# Designing a minibinder for a flavodoxin-like protein

The target is a flavodoxin-like domain-containing protein from Spirochaetota.

Target sequence: MKPIVISYSLTGNNAALAKRIASKLQADLVVVAEPKRRTMGTTIADLLLNRSPKVRFVLYDESQYDFALFVGPVWIGHPATPLRRPLKKLVPTIGSYGFATISGGADGPNAKLGMYLRKLVNRDPALLLDLSIAKLLPPGSEISREITSAYRITDAEVEQLAQQVVETLK

Starting binder: GTFSINLSKVDNEFTAETLRVLREFFRMHDREMKARGRSVVLTEVVDDGTATITLTFATEADVAEADRAFSAFMYLYIRN

A model of the two together, with the target as the first chain:
Amino acid sequence: MKPIVISYSLTGNNAALAKRIASKLQADLVVVAEPKRRTMGTTIADLLLNRSPKVRFVLYDESQYDFALFVGPVWIGHPATPLRRPLKKLVPTIGSYGFATISGGADGPNAKLGMYLRKLVNRDPALLLDLSIAKLLPPGSEISREITSAYRITDAEVEQLAQQVVETLK
Amino acid sequence: GTFSINLSKVDNEFTAETLRVLREFFRMHDREMKARGRSVVLTEVVDDGTATITLTFATEADVAEADRAFSAFMYLYIRN
């Protein structure tokens, strides 16, 4: 298996995860960037109208890979909208894909995430791993959107979560 | 003055969670502003497959506050 890791992150948690996974797999890493400044209005419109925002990423030859691991956030139960164009471009060519995310988890699991991915690319992910910040908090901790949205994962947590993803890929 | 979001077409498979979160903000902010004694009216109008949810305030300062509060509220969902 020759994987490629495709990364998007707004606040950095998912970028750190993606980088660690790529290092452990000795896989190429592609970072998805947005040329335009993101607003809440455009994000809501993308979600309501099923729009795919313009992004920039560089990949020389996707035919050399047989698995694409997308690593990025979940926004209101959906894969982050900047991942839509990379998913639509790369999944048909590479053939098999997975999705891993550090999500907030304050409102429970992202139960429809797999369905949204299937509807975007007409193929179920071979791996779908929702790594919840709420589950990293100490037992008995208050779990709220305020707490989980502000959380910055530690290097030790990144290592733990990246190892979990790599083990699941085996 | 008003703060509004246009809810054009509803697709339950794709839009249900987004619509729930949007309505949650509008209902929450309406209650908070009323609890502070502010003049606010929450309406939802449906016209030929287009729905608009609106907070109507007596002042433009309250409209600007609603806009900032909306951004802060939605930022709790648009992270990581």

All structures and binding outcomes here are computed predictions, not measurements.

## Trial 1: L76D and I78F

Binder L76 rests against target R145 and E146, and binder I78 against target M40, T43, W75 and I76. What do L76D and I78F do together?

Result: Computed binding drops sharply, and the binder cannot be placed reliably. Charge repulsion near target E146 or crowding by the new ring could be responsible. The starting design stays.

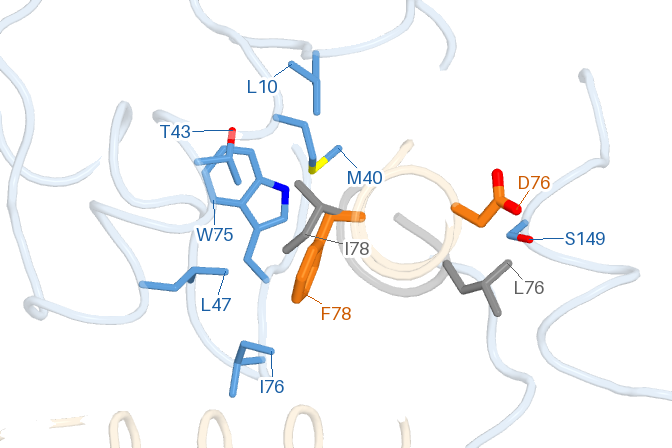
L76D and I78F, with old side chains gray, new ones orange, and target residues including M40, W75 and I76 blue. Dashes in these pictures mark polar contacts in a single prediction; the text follows the consensus of the predictions, so the two can differ.

## Trial 2: L19F

In the binder's first helix, L19 touches target L48. How does the larger ring of L19F fare?

Result: Predicted binding is about the same, and the swap is dropped. Phenylalanine keeps the nonpolar contact, and binder L7 also reaches target L48.

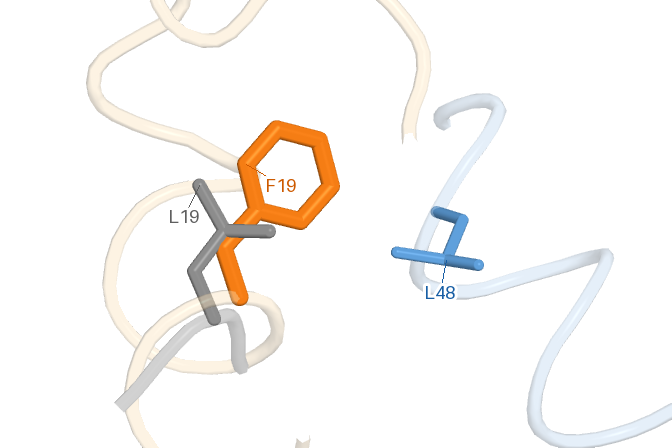
L19F beside target L48.

## Trial 3: Y75N

Binder Y75, in the second helix, leans on target M40. What happens with Y75N?

Result: The swap is predicted to be tolerated but is not kept. Asparagine only grazes target M40 and S149, while binder F70 gains target I44. The ring seems dispensable.

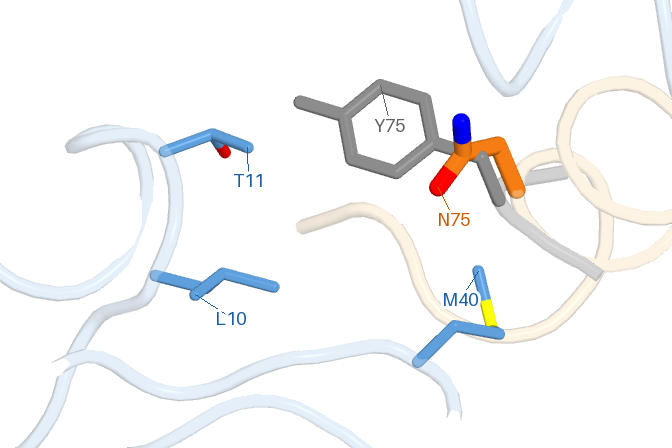
Y75N with target L10, T11 and M40.

## Trial 4: R79L

In the binder's tail, R79 touches target T11 and S149 and hydrogen-bonds to W75 and the S149 backbone. What does R79L do?

Result: Computed binding holds level, and arginine stays. Leucine still touches target T11 and S149 without the hydrogen bonds, suggesting that they add little.

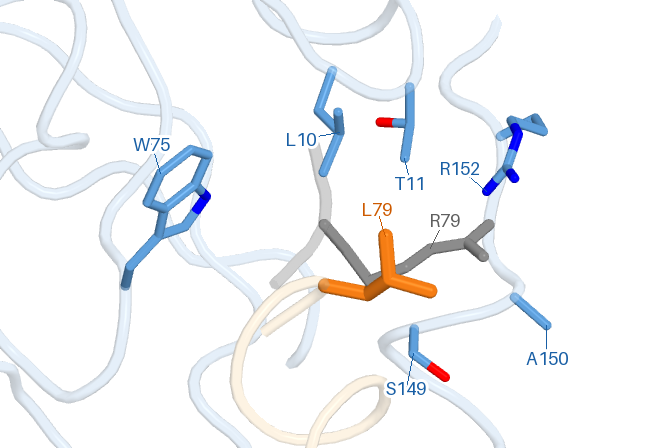
R79L with target T11, W75 and S149.

## Trial 5: N80L

The binder's last residue, N80, hydrogen-bonds to target N13 and, through its backbone, to S9, T11 and N14. How does N80L compare?

Result: The calculation shows no clear preference, so asparagine remains. Leucine trades those bonds for contact with target G104 and S149; new contacts elsewhere may also compensate.

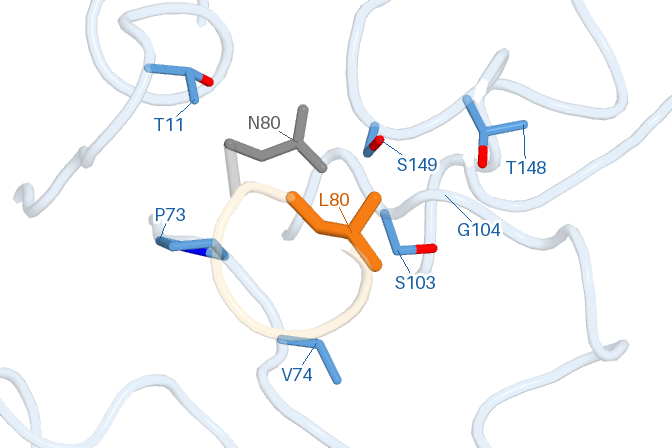
N80L with target T11, G104 and S149.

## Trial 6: I78H

Binder I78 nestles among target M40, T43, W75 and I76. What follows from I78H?

Result: The swap is predicted to be severely damaging and is discarded. No dependable bound arrangement emerges. A flat, polar ring probably suits this largely nonpolar pocket poorly.

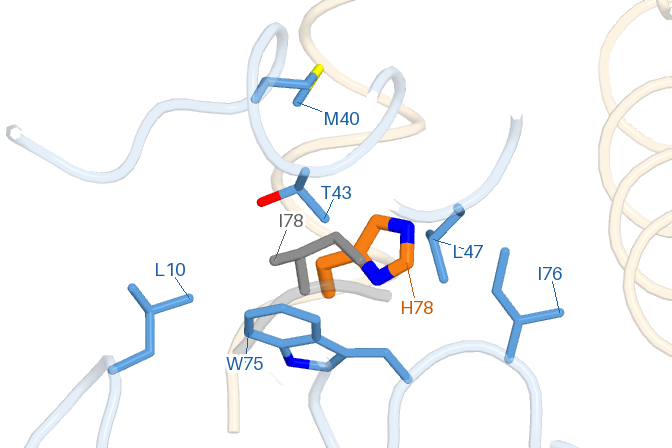
I78H with target M40, T43, W75 and I76.

## Trial 7: S71L

Binder S71, in the second helix, just brushes target M40. Does the bulkier S71L change anything?

Result: Predicted binding hardly moves, and the swap is left behind. Leucine only skims target I44. Binder I5 gains target L48 while binder T15, T18 and L19 lose it, suggesting that contacts merely shift.

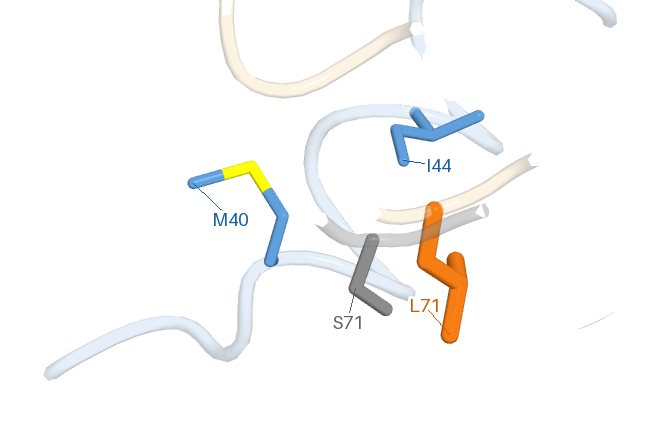
S71L with target M40 and I44.

## Trial 8: V21K

Binder V21, in the first helix, lies against target I76. What is the effect of V21K?

Result: This is a poorer predicted binder, with no reliable placement, so valine stays. A long, charged side chain is probably a poor partner for the target's isoleucine.

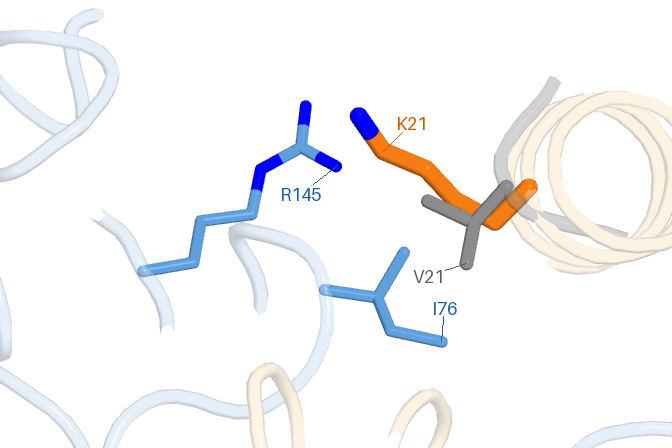
V21K with target I76 and R145.

## Trial 9: E17D

Binder E17, a helical turn from V21, also touches target I76. What happens when E17D shortens it by one carbon?

Result: Computed binding goes up, making this the best design so far. Aspartate sits against target H78 and hydrogen-bonds to it and Y116, so the shorter reach appears to position the acid better. Binder I5 and L7 also gain target L48, although binder E13 and F14 lose backbone hydrogen bonds.

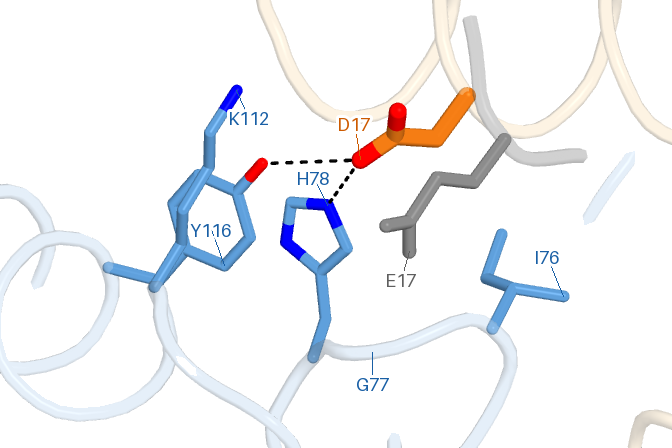
E17D with target I76, H78 and Y116.

## Trial 10: F14S and R79H

Binder F14, in the first helix, now contacts target L47, N50, I76 and H78, while binder R79 touches and hydrogen-bonds to target S149. How do F14S and R79H fare together?

Result: The pair is predicted to be tolerated but is not carried forward. The serine's backbone bonds to target H78, the histidine makes only glancing contacts, and binder D17 gains a salt bridge to target K112. Gains may offset losses.

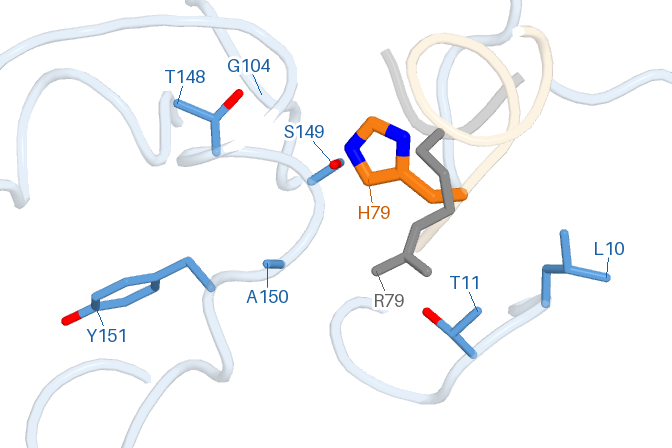
R79H with target L10, G104 and S149.

## Trial 11: N12D

Binder N12, in the loop before the first helix, scarcely reaches target N50. What does the negative charge of N12D do?

Result: The swap is predicted to strengthen binding and is kept. Aspartate hydrogen-bonds to target N50, plausibly because a carboxylate is a stronger acceptor than an amide. Binder F70 also gains target L48.

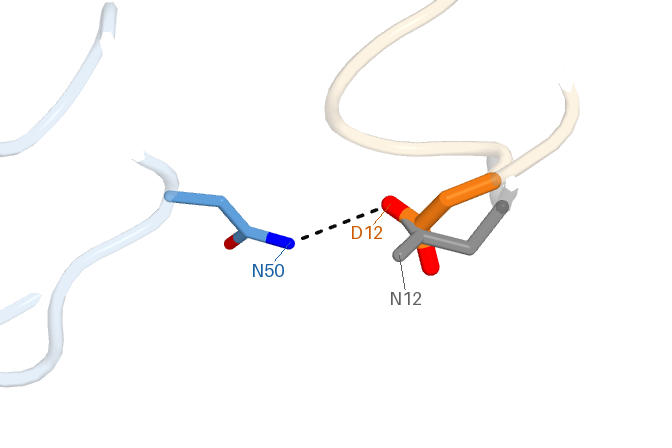
N12D beside target N50.

## Trial 12: Y75R and R79N

Binder Y75 touches target M40; binder R79 touches target T11 and S149 and hydrogen-bonds to W75 and S149. What comes of Y75R with R79N?

Result: The calculation favors the pair, which joins the best design so far. Binder R75 still meets target M40, probably through its hydrocarbon stem, and binder N79 retains the backbone bond to target W75. Binder I78 gains target I44 and binder N80 gains target P73, while other contacts lapse. The tail may sit better, but neither swap can be credited alone.

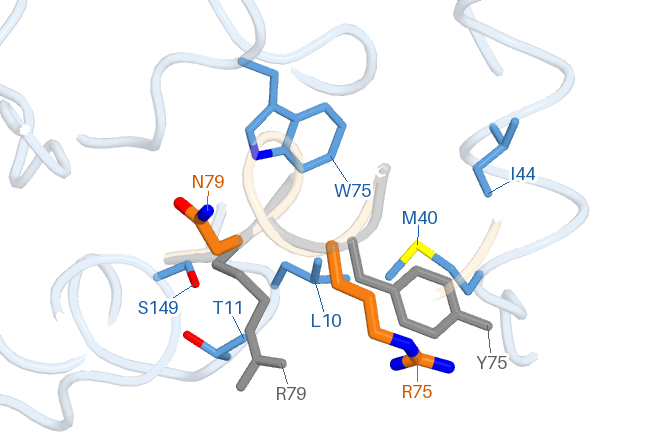
Y75R and R79N with target M40, W75 and S149.

## Trial 13: L22V and S71A

Binder L22, in the first helix, presses on target L48, and binder S71 grazes target I44. How do the smaller side chains of L22V and S71A fare?

Result: Together they are predicted to be advantageous, and both are kept. Valine only brushes target L48 and alanine target I44, while binder F70 moves from I44 to L48. These contacts do not clearly explain the gain.

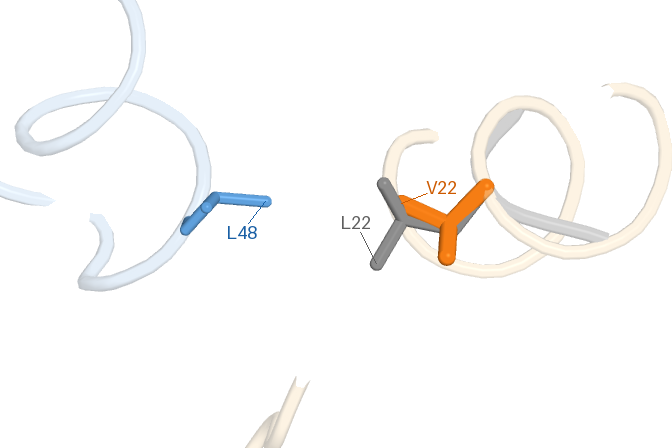
L22V beside target L48.

## Trial 14: E24R

In the best design so far, binder E24 in the first helix forms a salt bridge with target R145. What if E24R reverses its charge?

Result: Computed binding is essentially unchanged, and glutamate stays. Arginine pairs with target D107 instead, so either charge seems able to find a partner.

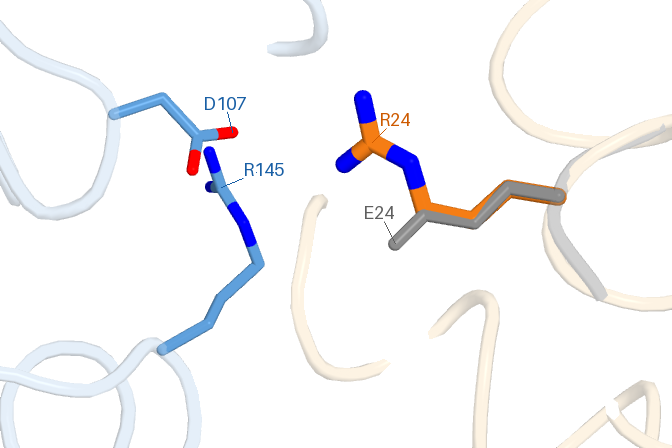
E24R with target D107 and R145.

## Trial 15: F14S

Binder F14 lies against target L47, N50 and H78. What does F14S do alone?

Result: It is predicted to weaken binding and is dropped. Serine touches target Y116 and makes a backbone bond to H78, but the ring's packing is lost, as are the links from binder D12 to target N50 and binder E13 to target K119. Trial 10 included R79H and had no D12 bond to lose, which may explain the difference.

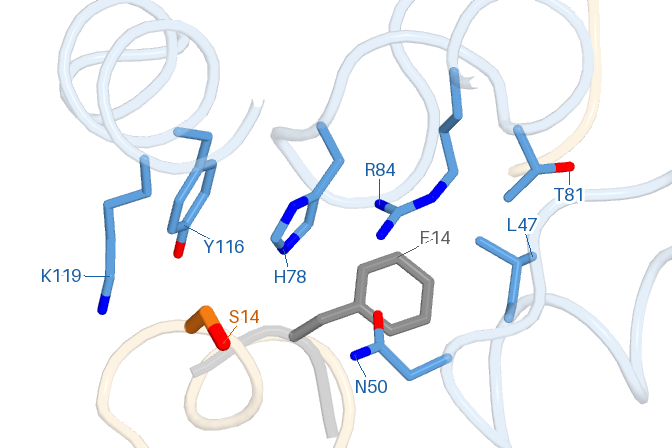
F14S with target L47, N50, H78 and Y116.

## Trial 16: F14L

With binder F14 still against target L47, N50 and H78, how does the nonpolar F14L compare?

Result: Computed binding goes down, so phenylalanine remains. Leucine reaches target L47 and H78 but not N50, and binder T18 and F70 slip off target L48. Size and shape appear to matter beyond nonpolar character.

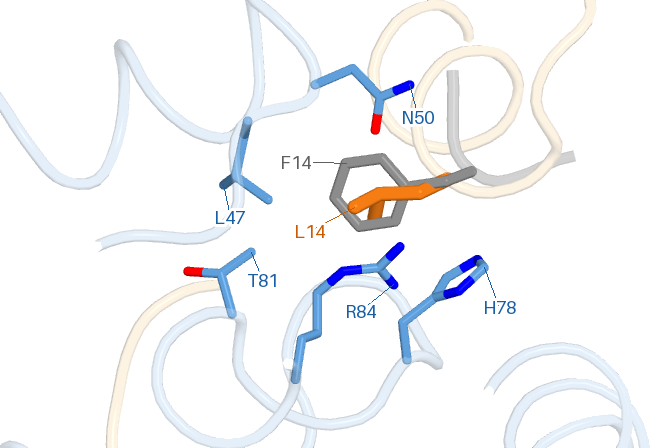
F14L with target L47, N50 and H78.

## Trial 17: F14N and E24Q

Binder F14 has those same neighbors, and binder E24 pairs with target R145. What do the amides of F14N and E24Q bring?

Result: The pair is disfavored by the calculation and set aside. Asparagine hydrogen-bonds to target H78 and R84 but leaves L47 and N50. Glutamine finds no lasting partner, and binder Y77 loses its hydrogen bond to target R145. Either swap could be responsible.

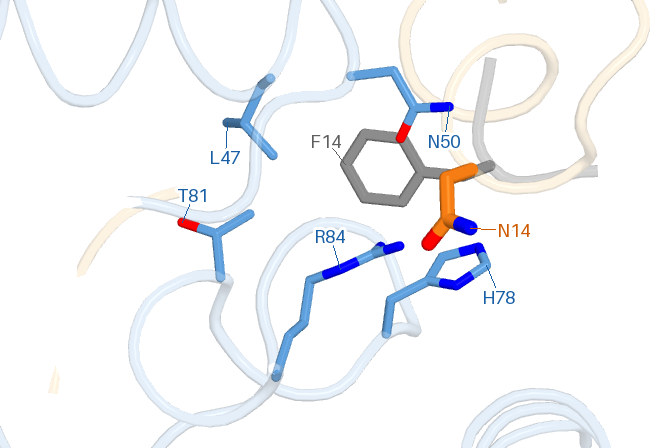
F14N with target L47, N50, H78 and R84.

## Trial 18: F70Y

Binder F70, in the second helix, rests on target L48. What happens when F70Y adds a hydroxyl?

Result: The variant is a poorer predicted binder and is not kept. Tyrosine meets target I44 instead, perhaps because its hydroxyl is hard to accommodate beside L48.

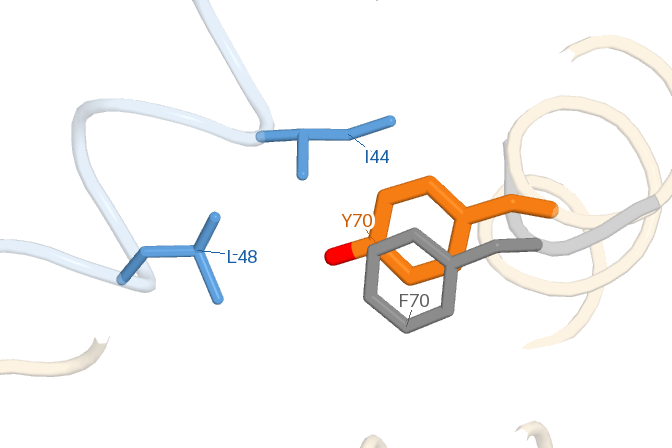
F70Y with target I44 and L48.

## The best design

The best design overall carries N12D, E17D, L22V, S71A, Y75R and R79N. It is a far better predicted binder than the start, with a confidently modelled interface.

Final binder: GTFSINLSKVDDEFTADTLRVVREFFRMHDREMKARGRSVVLTEVVDDGTATITLTFATEADVAEADRAFAAFMRLYINN

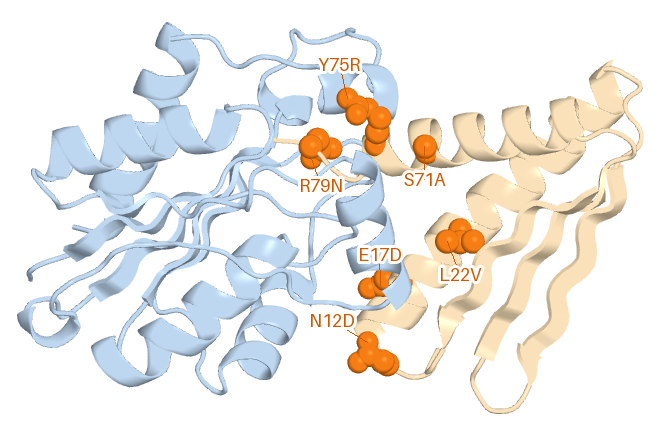
The final complex, with the target pale blue, the binder pale orange and side chains that differ from the start as orange spheres.

## What does this target want from a binder?

The predictions favor nonpolar side chains against target M40, I44, L47, L48, W75 and I76. On the binder, that means isoleucine at 78, valine rather than lysine at 21, and phenylalanine at 14 and 70, supported by I5, L7, M74 and Y77. They also favor short acids nearby: binder D17 for target H78 and Y116, and binder D12 for target N50.

Binder positions 19, 24, 71, 75, 79 and 80 appear more permissive, with R75 plus N79, and V22 plus A71, favored as pairs. The calculations argue against histidine at 78, L76D combined with I78F, a hydroxyl on the ring at 70 and, in the final design, a smaller side chain at 14.